# What does this cytochrome c want from a binder?

The target is a class I cytochrome c from Chloroflexota, possibly one domain of a longer protein. Such proteins carry electrons using a heme held by a CXXCH motif, here C61 to H65.

Target sequence: MNRTYTITFACLLTLTLALSACGGGQGAPAANAPVEPLTRTISANGDPAKGQLYFENEGGCLACHSTGTDKLVGPGLAGVMTTAGPVYPEGVNYRGNLPNGQPRTEENIAAWIRSGGQGQIGVMSPHEMSDEDMANLLAYLHTLKRP

The site includes part of that motif. Helical residues E56, L62, A63 and C64 lie beside loops containing N57, E58, G59, G60, L72, V73, Q118, G122, V123, S125, P126 and H127. It therefore offers greasy side chains, exposed backbone and a few polar or charged groups.

The binder is a 94-residue minibinder that meets the site with helices 1 and 3.

Starting binder sequence: NDEDFYSEYEWQLIMNKLAREYWKKFMKEAKKVKNGEGSIEELERIIEELMEEFEKVKEKVNPEDKEKFEEMMEQFKRIFEKELEKVKREVENQ

Backbone model:
Amino acid sequence: MNRTYTITFACLLTLTLALSACGGGQGAPAANAPVEPLTRTISANGDPAKGQLYFENEGGCLACHSTGTDKLVGPGLAGVMTTAGPVYPEGVNYRGNLPNGQPRTEENIAAWIRSGGQGQIGVMSPHEMSDEDMANLLAYLHTLKRP
Amino acid sequence: NDEDFYSEYEWQLIMNKLAREYWKKFMKEAKKVKNGEGSIEELERIIEELMEEFEKVKEKVNPEDKEKFEEMMEQFKRIFEKELEKVKREVENQ
């Protein structure tokens, strides 16, 4: 009886405590690792001013995302093009990956934007766009800095 | 009777696609308003049309999800209304 109660309570408590302590976990990015911009590939020749216009208008990204850290329907995008990614709400943990489990690279981010999918916060709809628009969009997203 | 209702994935996808479609329509009209060619009333109507589309989707939302659906409707409404207020301030400052 005591072991059953302890395990049940301890699992619930250790789950909440483990979430609080996950900053030092081996499966997450190291707590002391520097946050770096992602290597520019797709965005290398992109125009961030054109990317901003796309983000705000044809892309419709502002309907769901802030450019800071505030969560709206989706997460704020400050830092999205860094090794750490955006600042997610408490309880949302992708272990340093994208919502689909892929590593954070420009190629994988572009694929995620096109495909959409289920994340922990909600569903991101698919986005059809040209390679030029994607290069410009990712160039703009690089300008969104973590505080 | 889950086959008669949208799943959570489906209605979130539909809502987000609608919101994005109406955002583009809203921003196109907002540009006209800033240039003296559009109207604030049309911006308001675009928001109302989006809410009407959400009400149609809500009819097919699983009853267990209706409260969450309504919360997302209100969140989208606030997002569009905040942008409407920005457009109004920009026009007033011209």

Every structure and every binding outcome below is calculated, and none has been measured in a laboratory. Each round tests its edits on the reference, the best design so far.

## 1. Positions 20, 60 and 83

What happens when R20->I on helix 1 is combined with K60->R on helix 2 and E83->Q on helix 3?

Result: predicted binding is stronger, so all three edits join the reference. R20 rests against G60 and H127 and hydrogen-bonds to S125, H127 and the backbone of P126. I20 only grazes G59, G60, S125 and H127. Positions 60 and 83 have no steady target contact before or after. The contacts do not explain the gain, since the visible change is a loss of hydrogen bonds.

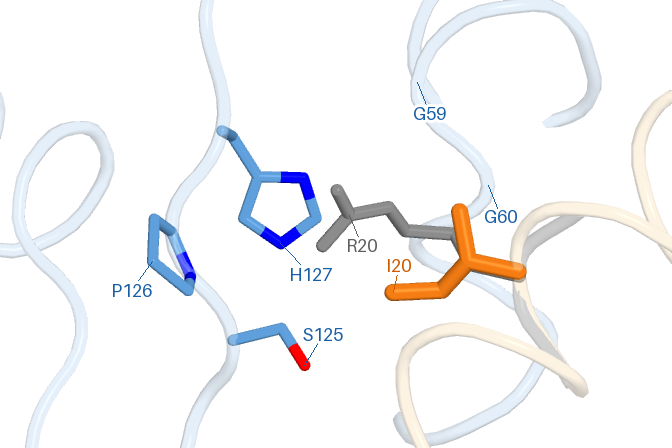
Close-up of R20->I, with the old side chain gray, the new one orange and target residues G59, G60, S125, P126 and H127 blue. The close-ups each come from a single predicted structure, whose polar contacts are dashed; some don't hold up in repeat predictions, and the text doesn't count them.

## 2. Positions 9, 16 and 76

Can the interface take Y9->L and N16->E on helix 1 together with F76->M on helix 3?

Result: predicted binding is much weaker, and the reference stands. L9 keeps V123 but loses Y9's contact with Q118. N16 hydrogen-bonds to the backbone of V123; E16 instead bonds to S125, through both its side chain and its backbone, while touching V123. M76 keeps V73 but loses F76's contact with C64. A likely factor is the loss of two aromatic side chains, though the edits cannot be separated.

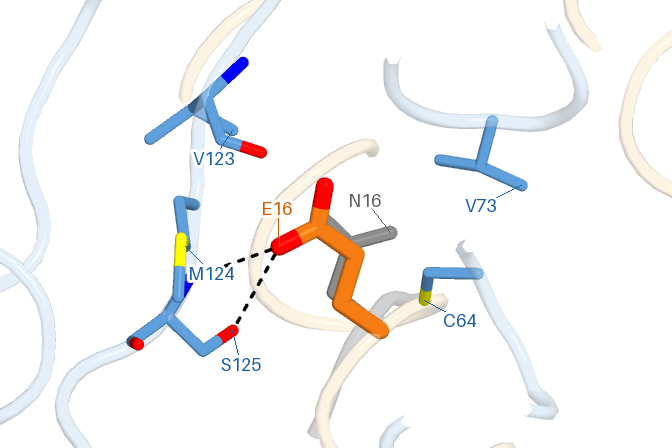
Close-up of N16->E with target residues C64, V73, V123, M124 and S125.

## 3. Positions 16, 23 and 31

How does helix 1 fare with N16->L, W23->K and K31->R?

Result: predicted binding is much weaker, and the edits are dropped. L16 touches V123, M124 and S125 but gives up the hydrogen bond to V123's backbone. W23 hydrogen-bonds to the backbone of E56 and covers G60, L62 and A63; K23 keeps only L62 and A63. Position 31 brushes N57 either way. Unedited Q12 also loses its bond to V123's backbone, and Q75 its contact with L72. Plausibly, a charged, flexible lysine replaces a broad aromatic poorly on this greasy patch.

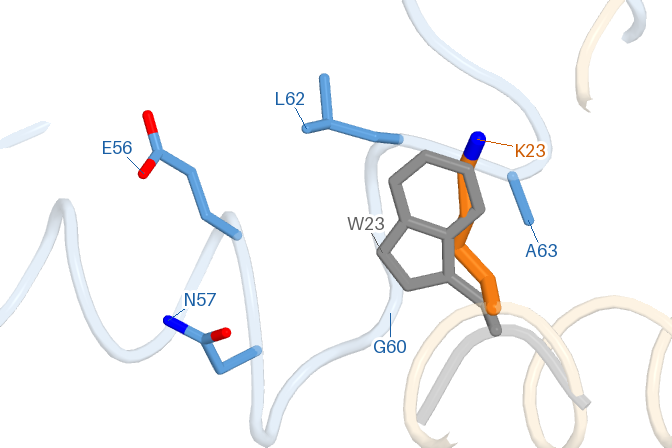
Close-up of W23->K with target residues E56, N57, G60, L62 and A63.

## 4. Positions 27, 31 and 72

Do M27->Y and K31->P on helix 1, with M72->L on helix 3, improve the fit?

Result: predicted binding is much weaker, so the reference is unchanged. Yet Y27 gains a hydrogen bond and firmer contact with N57, where M27 only skims E56 and N57. L72 also settles on V73, which M72 merely skims. P31 loses K31's light touch on N57. The probable culprit is proline, which tends to disrupt helices, but no variant isolates it.

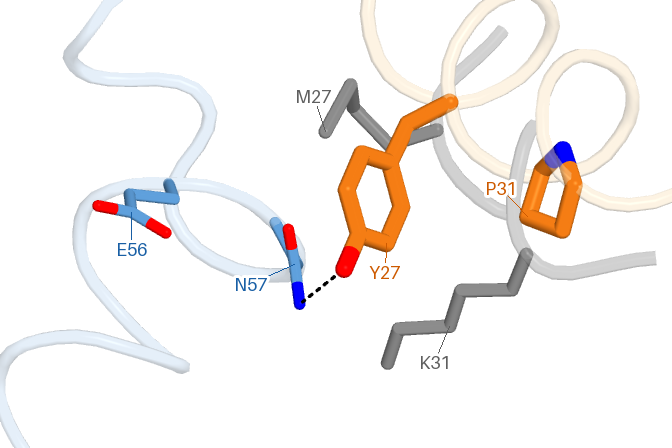
Close-up of M27->Y and K31->P with target residues E56 and N57.

## 5. Positions 23, 27 and 75

Is a smaller aromatic enough at position 23, in W23->F, when M27->S and Q75->L come with it?

Result: predicted binding is weaker, and nothing is carried forward. F23 still covers L62 and A63 but loses G60 and the hydrogen bond to E56's backbone. S27 rests on N57. L75 keeps Q75's contacts with L72 and V73 but not its hydrogen bond to L72's backbone. One reading is that the lost polar contacts matter, since neither new side chain at 23 or 75 can hydrogen-bond.

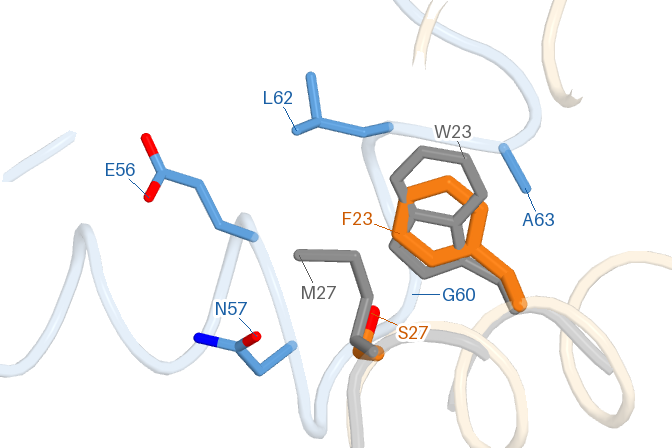
Close-up of W23->F and M27->S with target residues E56, N57, G60, L62 and A63.

## 6. Positions 17, 72 and 75

What do K17->N on helix 1 and M72->Q with Q75->M on helix 3 do together?

Result: predicted binding is stronger, and all three edits enter the reference. N17 hydrogen-bonds to S125, which K17 only grazes. Q72 makes firmer contact with V73 than M72 does. M75 gives up Q75's hydrogen bond to L72's backbone but still covers L72 and V73. The new bond at S125 may help, though credit cannot be divided among the edits.

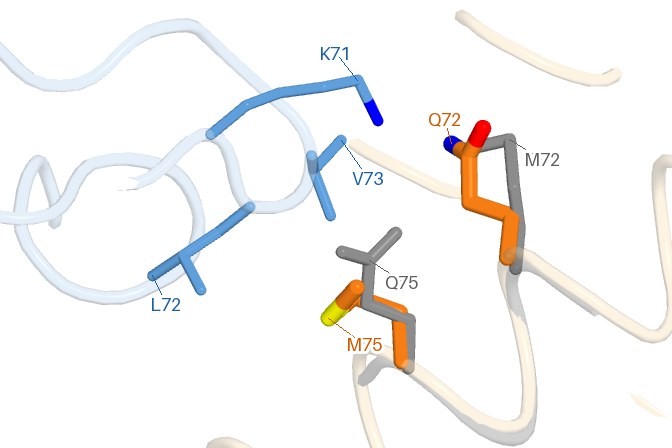
Close-up of Q75->M and M72->Q with target residues K71, L72 and V73.

## 7. Positions 24, 72 and 79

Would K24->E on helix 1, plus Q72->N and I79->K on helix 3, serve the site better?

Result: predicted binding is weaker, and the reference holds. K24 hydrogen-bonds to E58's backbone; E24 only skims N57 and E58. N72 keeps the contact with V73. K79 gains a hydrogen bond to L62's backbone and touches L62 and L72, but loses I79's contact with A63. W23 also loses G60. A likely contributor is like-charge repulsion between the binder's E24 and the target's E58.

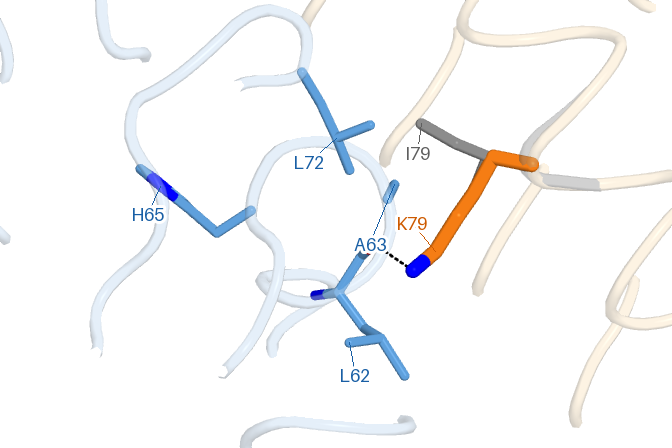
Close-up of I79->K, the old binder laid onto the new pose, with target residues L62, A63, H65 and L72.

## 8. Positions 16, 17 and 75

Can small polar residues replace asparagines, with N16->S and N17->T, while M75->E changes helix 3?

Result: predicted binding is weaker, and the edits are set aside. S16 keeps the hydrogen bond to V123's backbone. T17 bonds to S125 through both side chain and backbone. E75 still covers L72 and V73 and adds a bond to V73's backbone. Elsewhere, Q12 loses its bond to V123's backbone. Perhaps a charged E75 is costly beside greasy L72 and V73, despite its extra bond.

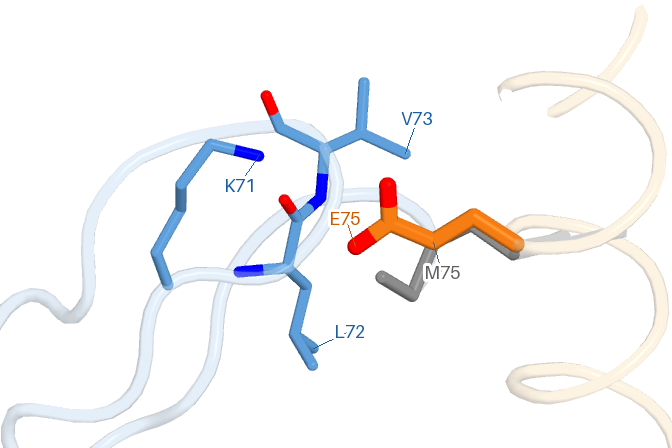
Close-up of M75->E with target residues K71, L72 and V73.

## 9. Positions 13, 75 and 79

How much does side-chain shape matter in L13->Q on helix 1, and M75->V with I79->L on helix 3?

Result: predicted binding is much weaker, leaving the reference in place. L13 sits firmly on V123 and S125, whereas Q13 only grazes them and P126. V75 has no steady contact, losing L72 and V73. L79 keeps L72 but loses A63, and W23 loses G60. The simplest inference is lost greasy contact, as valine is shorter than methionine and glutamine is polar.

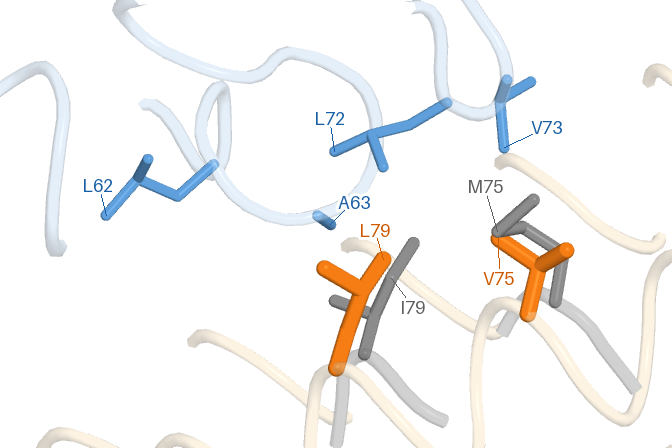
Close-up of I79->L and M75->V with target residues L62, A63, L72 and V73.

## 10. Positions 12, 16 and 79

What follows from Q12->L and N16->E on helix 1 with I79->L on helix 3?

Result: predicted binding is much weaker, and the reference remains. Q12 hydrogen-bonds to V123's backbone and rests on V123; L12 only skims it. E16 trades its bond at V123 for bonds to S125's side chain and backbone, and touches C64 and V73. L79 again loses A63. Contacts also vanish from W23 to G60, Q72 to V73 and F76 to C64. Leucine's inability to hydrogen-bond fits the loss at position 12, but the damage is spread widely.

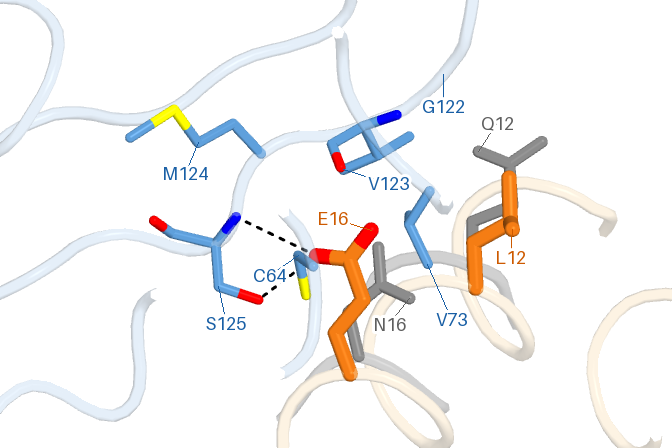
Close-up of N16->E and Q12->L with target residues C64, V73, G122, V123, M124 and S125.

## 11. Positions 9, 12 and 24

Does helix 1 tolerate Y9->L, Q12->E and K24->I?

Result: predicted binding is weaker, so these edits go no further. L9 retains contact with Q118 and V123. E12 only grazes G122 and V123, without Q12's hydrogen bond. I24 rests on E58 but loses K24's bond to its backbone. Q72 also loses V73. The two missing hydrogen bonds are a reasonable explanation, though not an isolated one.

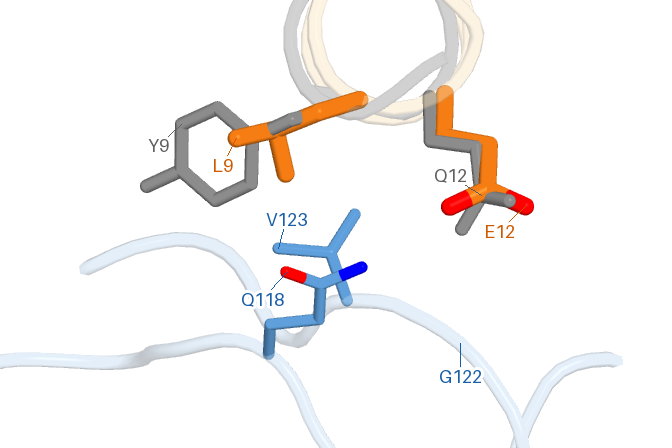
Close-up of Y9->L and Q12->E with target residues Q118, G122 and V123.

## 12. Positions 23, 27 and 79

If W23->F and M27->S return, now with I79->F on helix 3, can more aromatic surface compensate?

Result: predicted binding is much weaker, and the reference is kept. F23 touches E56, G60, L62 and A63 but lacks the hydrogen bond to E56's backbone. S27 keeps N57. F79 gains L62 and holds A63 but loses L72. The missing bond at position 23 may contribute; the contacts alone do not account for so large a drop.

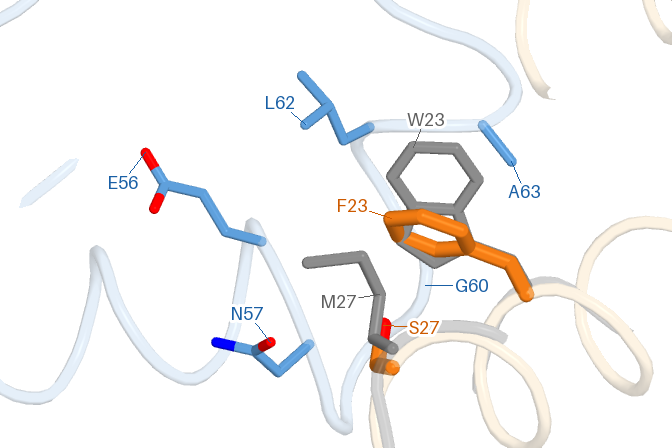
Close-up of W23->F and M27->S with target residues E56, N57, G60, L62 and A63.

## 13. Positions 27, 75 and 79

What do M27->L on helix 1 and M75->Y with I79->N on helix 3 bring?

Result: predicted binding is much weaker, and no edit is adopted. L27 only skims E56 and N57, where M27 rests on N57. Y75 keeps L72 but loses V73. N79 swaps I79's contacts with A63 and L72 for hydrogen bonds to the backbones of L62 and A63. W23 loses its bond to E56's backbone. Polar N79 may suit this greasy spot poorly, even with its new bonds.

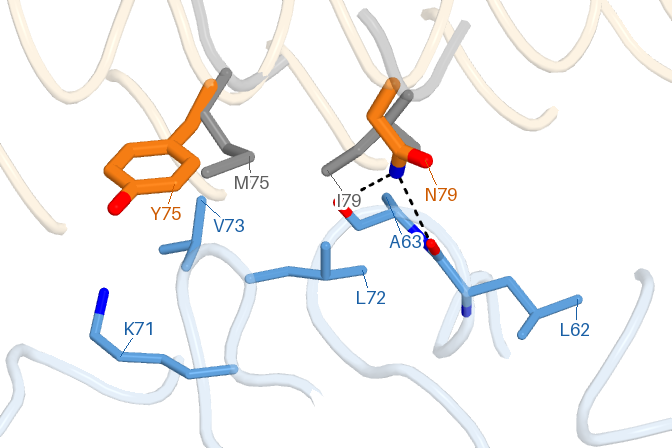
Close-up of I79->N and M75->Y with target residues L62, A63, K71, L72 and V73.

## 14. Positions 9, 16 and 27

Along helix 1, how do Y9->M, N16->T and M27->N compare with the reference?

Result: predicted binding is much weaker, and the reference is untouched. M9 only brushes Q118 and V123, which Y9 holds firmly. T16 bonds to S125 instead of V123's backbone. N27 gains a bond to E56's backbone but gives up its contact with N57. Losing tyrosine's aromatic surface may be part of the cost.

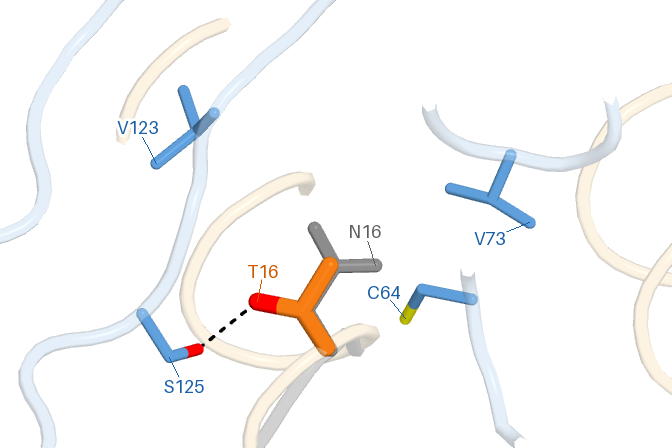
Close-up of N16->T with target residues C64, V73, V123 and S125.

## 15. Positions 17, 72 and 79

Can larger or greasier side chains help, with N17->M on helix 1 and Q72->Y plus I79->L on helix 3?

Result: predicted binding is much weaker, and the edits are rejected. M17 only grazes S125, losing N17's hydrogen bond. Y72 still rests on V73. L79 keeps A63 but loses L72. Q12 loses its bond to V123's backbone, W23 loses G60 and F76 loses C64. Greasy M17 is a plausible mismatch for polar S125, but the other losses cloud the picture.

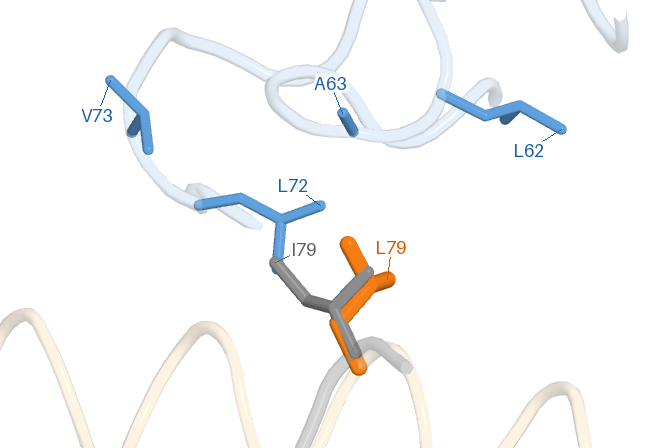
Close-up of I79->L with target residues L62, A63, L72 and V73.

## The best design

The best design overall is the one from round 6, carrying R20->I, K60->R, E83->Q, K17->N, M72->Q and Q75->M. Its predicted binding is much stronger than the starting design's, and its modelled interface is confident.

Final binder sequence: NDEDFYSEYEWQLIMNNLAIEYWKKFMKEAKKVKNGEGSIEELERIIEELMEEFEKVKERVNPEDKEKFEEQMEMFKRIFEKQLEKVKREVENQ

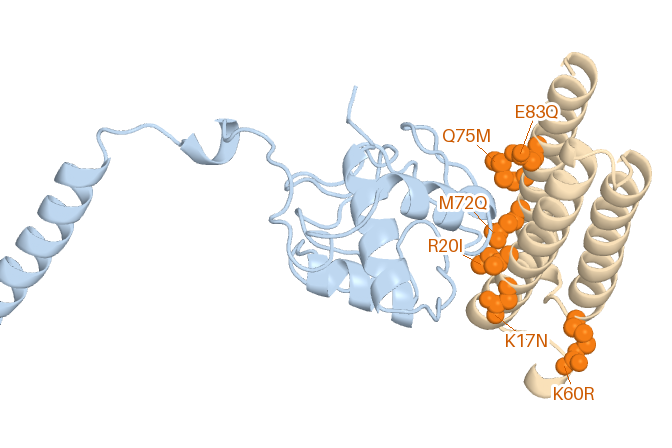
The whole final complex, with the target pale blue, the binder pale orange and the side chains that differ from the start shown as orange spheres.

## What this target wants

The predictions favor a helix 1 that combines hydrogen bonds with greasy cover. At 23 they favor tryptophan, which covers G60, L62 and A63 while bonding to E56's backbone; sets with phenylalanine or lysine there all do worse. At 12 and 16 they favor glutamine and asparagine, both bonding to V123's backbone. Serine at 16 keeps that bond, yet its set still loses. Asparagine at 17 reaches S125, and lysine at 24 suits E58. Tyrosine at 9, leucine at 13 and methionine at 27 complete the face, and every set replacing them does worse.

On helix 3, the predictions favor isoleucine at 79, touching both A63 and L72: leucine, phenylalanine, lysine and asparagine all appear only in weaker sets. Methionine at 75 covers L72 and V73, phenylalanine at 76 reaches C64 and V73, and glutamine at 72 rests on V73.

What to avoid is acid near E58, proline within helix 1, and trading greasy cover for a new hydrogen bond at 79. A hydrogen bond is not always worth keeping, as R20->I shows. Because every round combines edits, these are leanings about single positions, not proofs.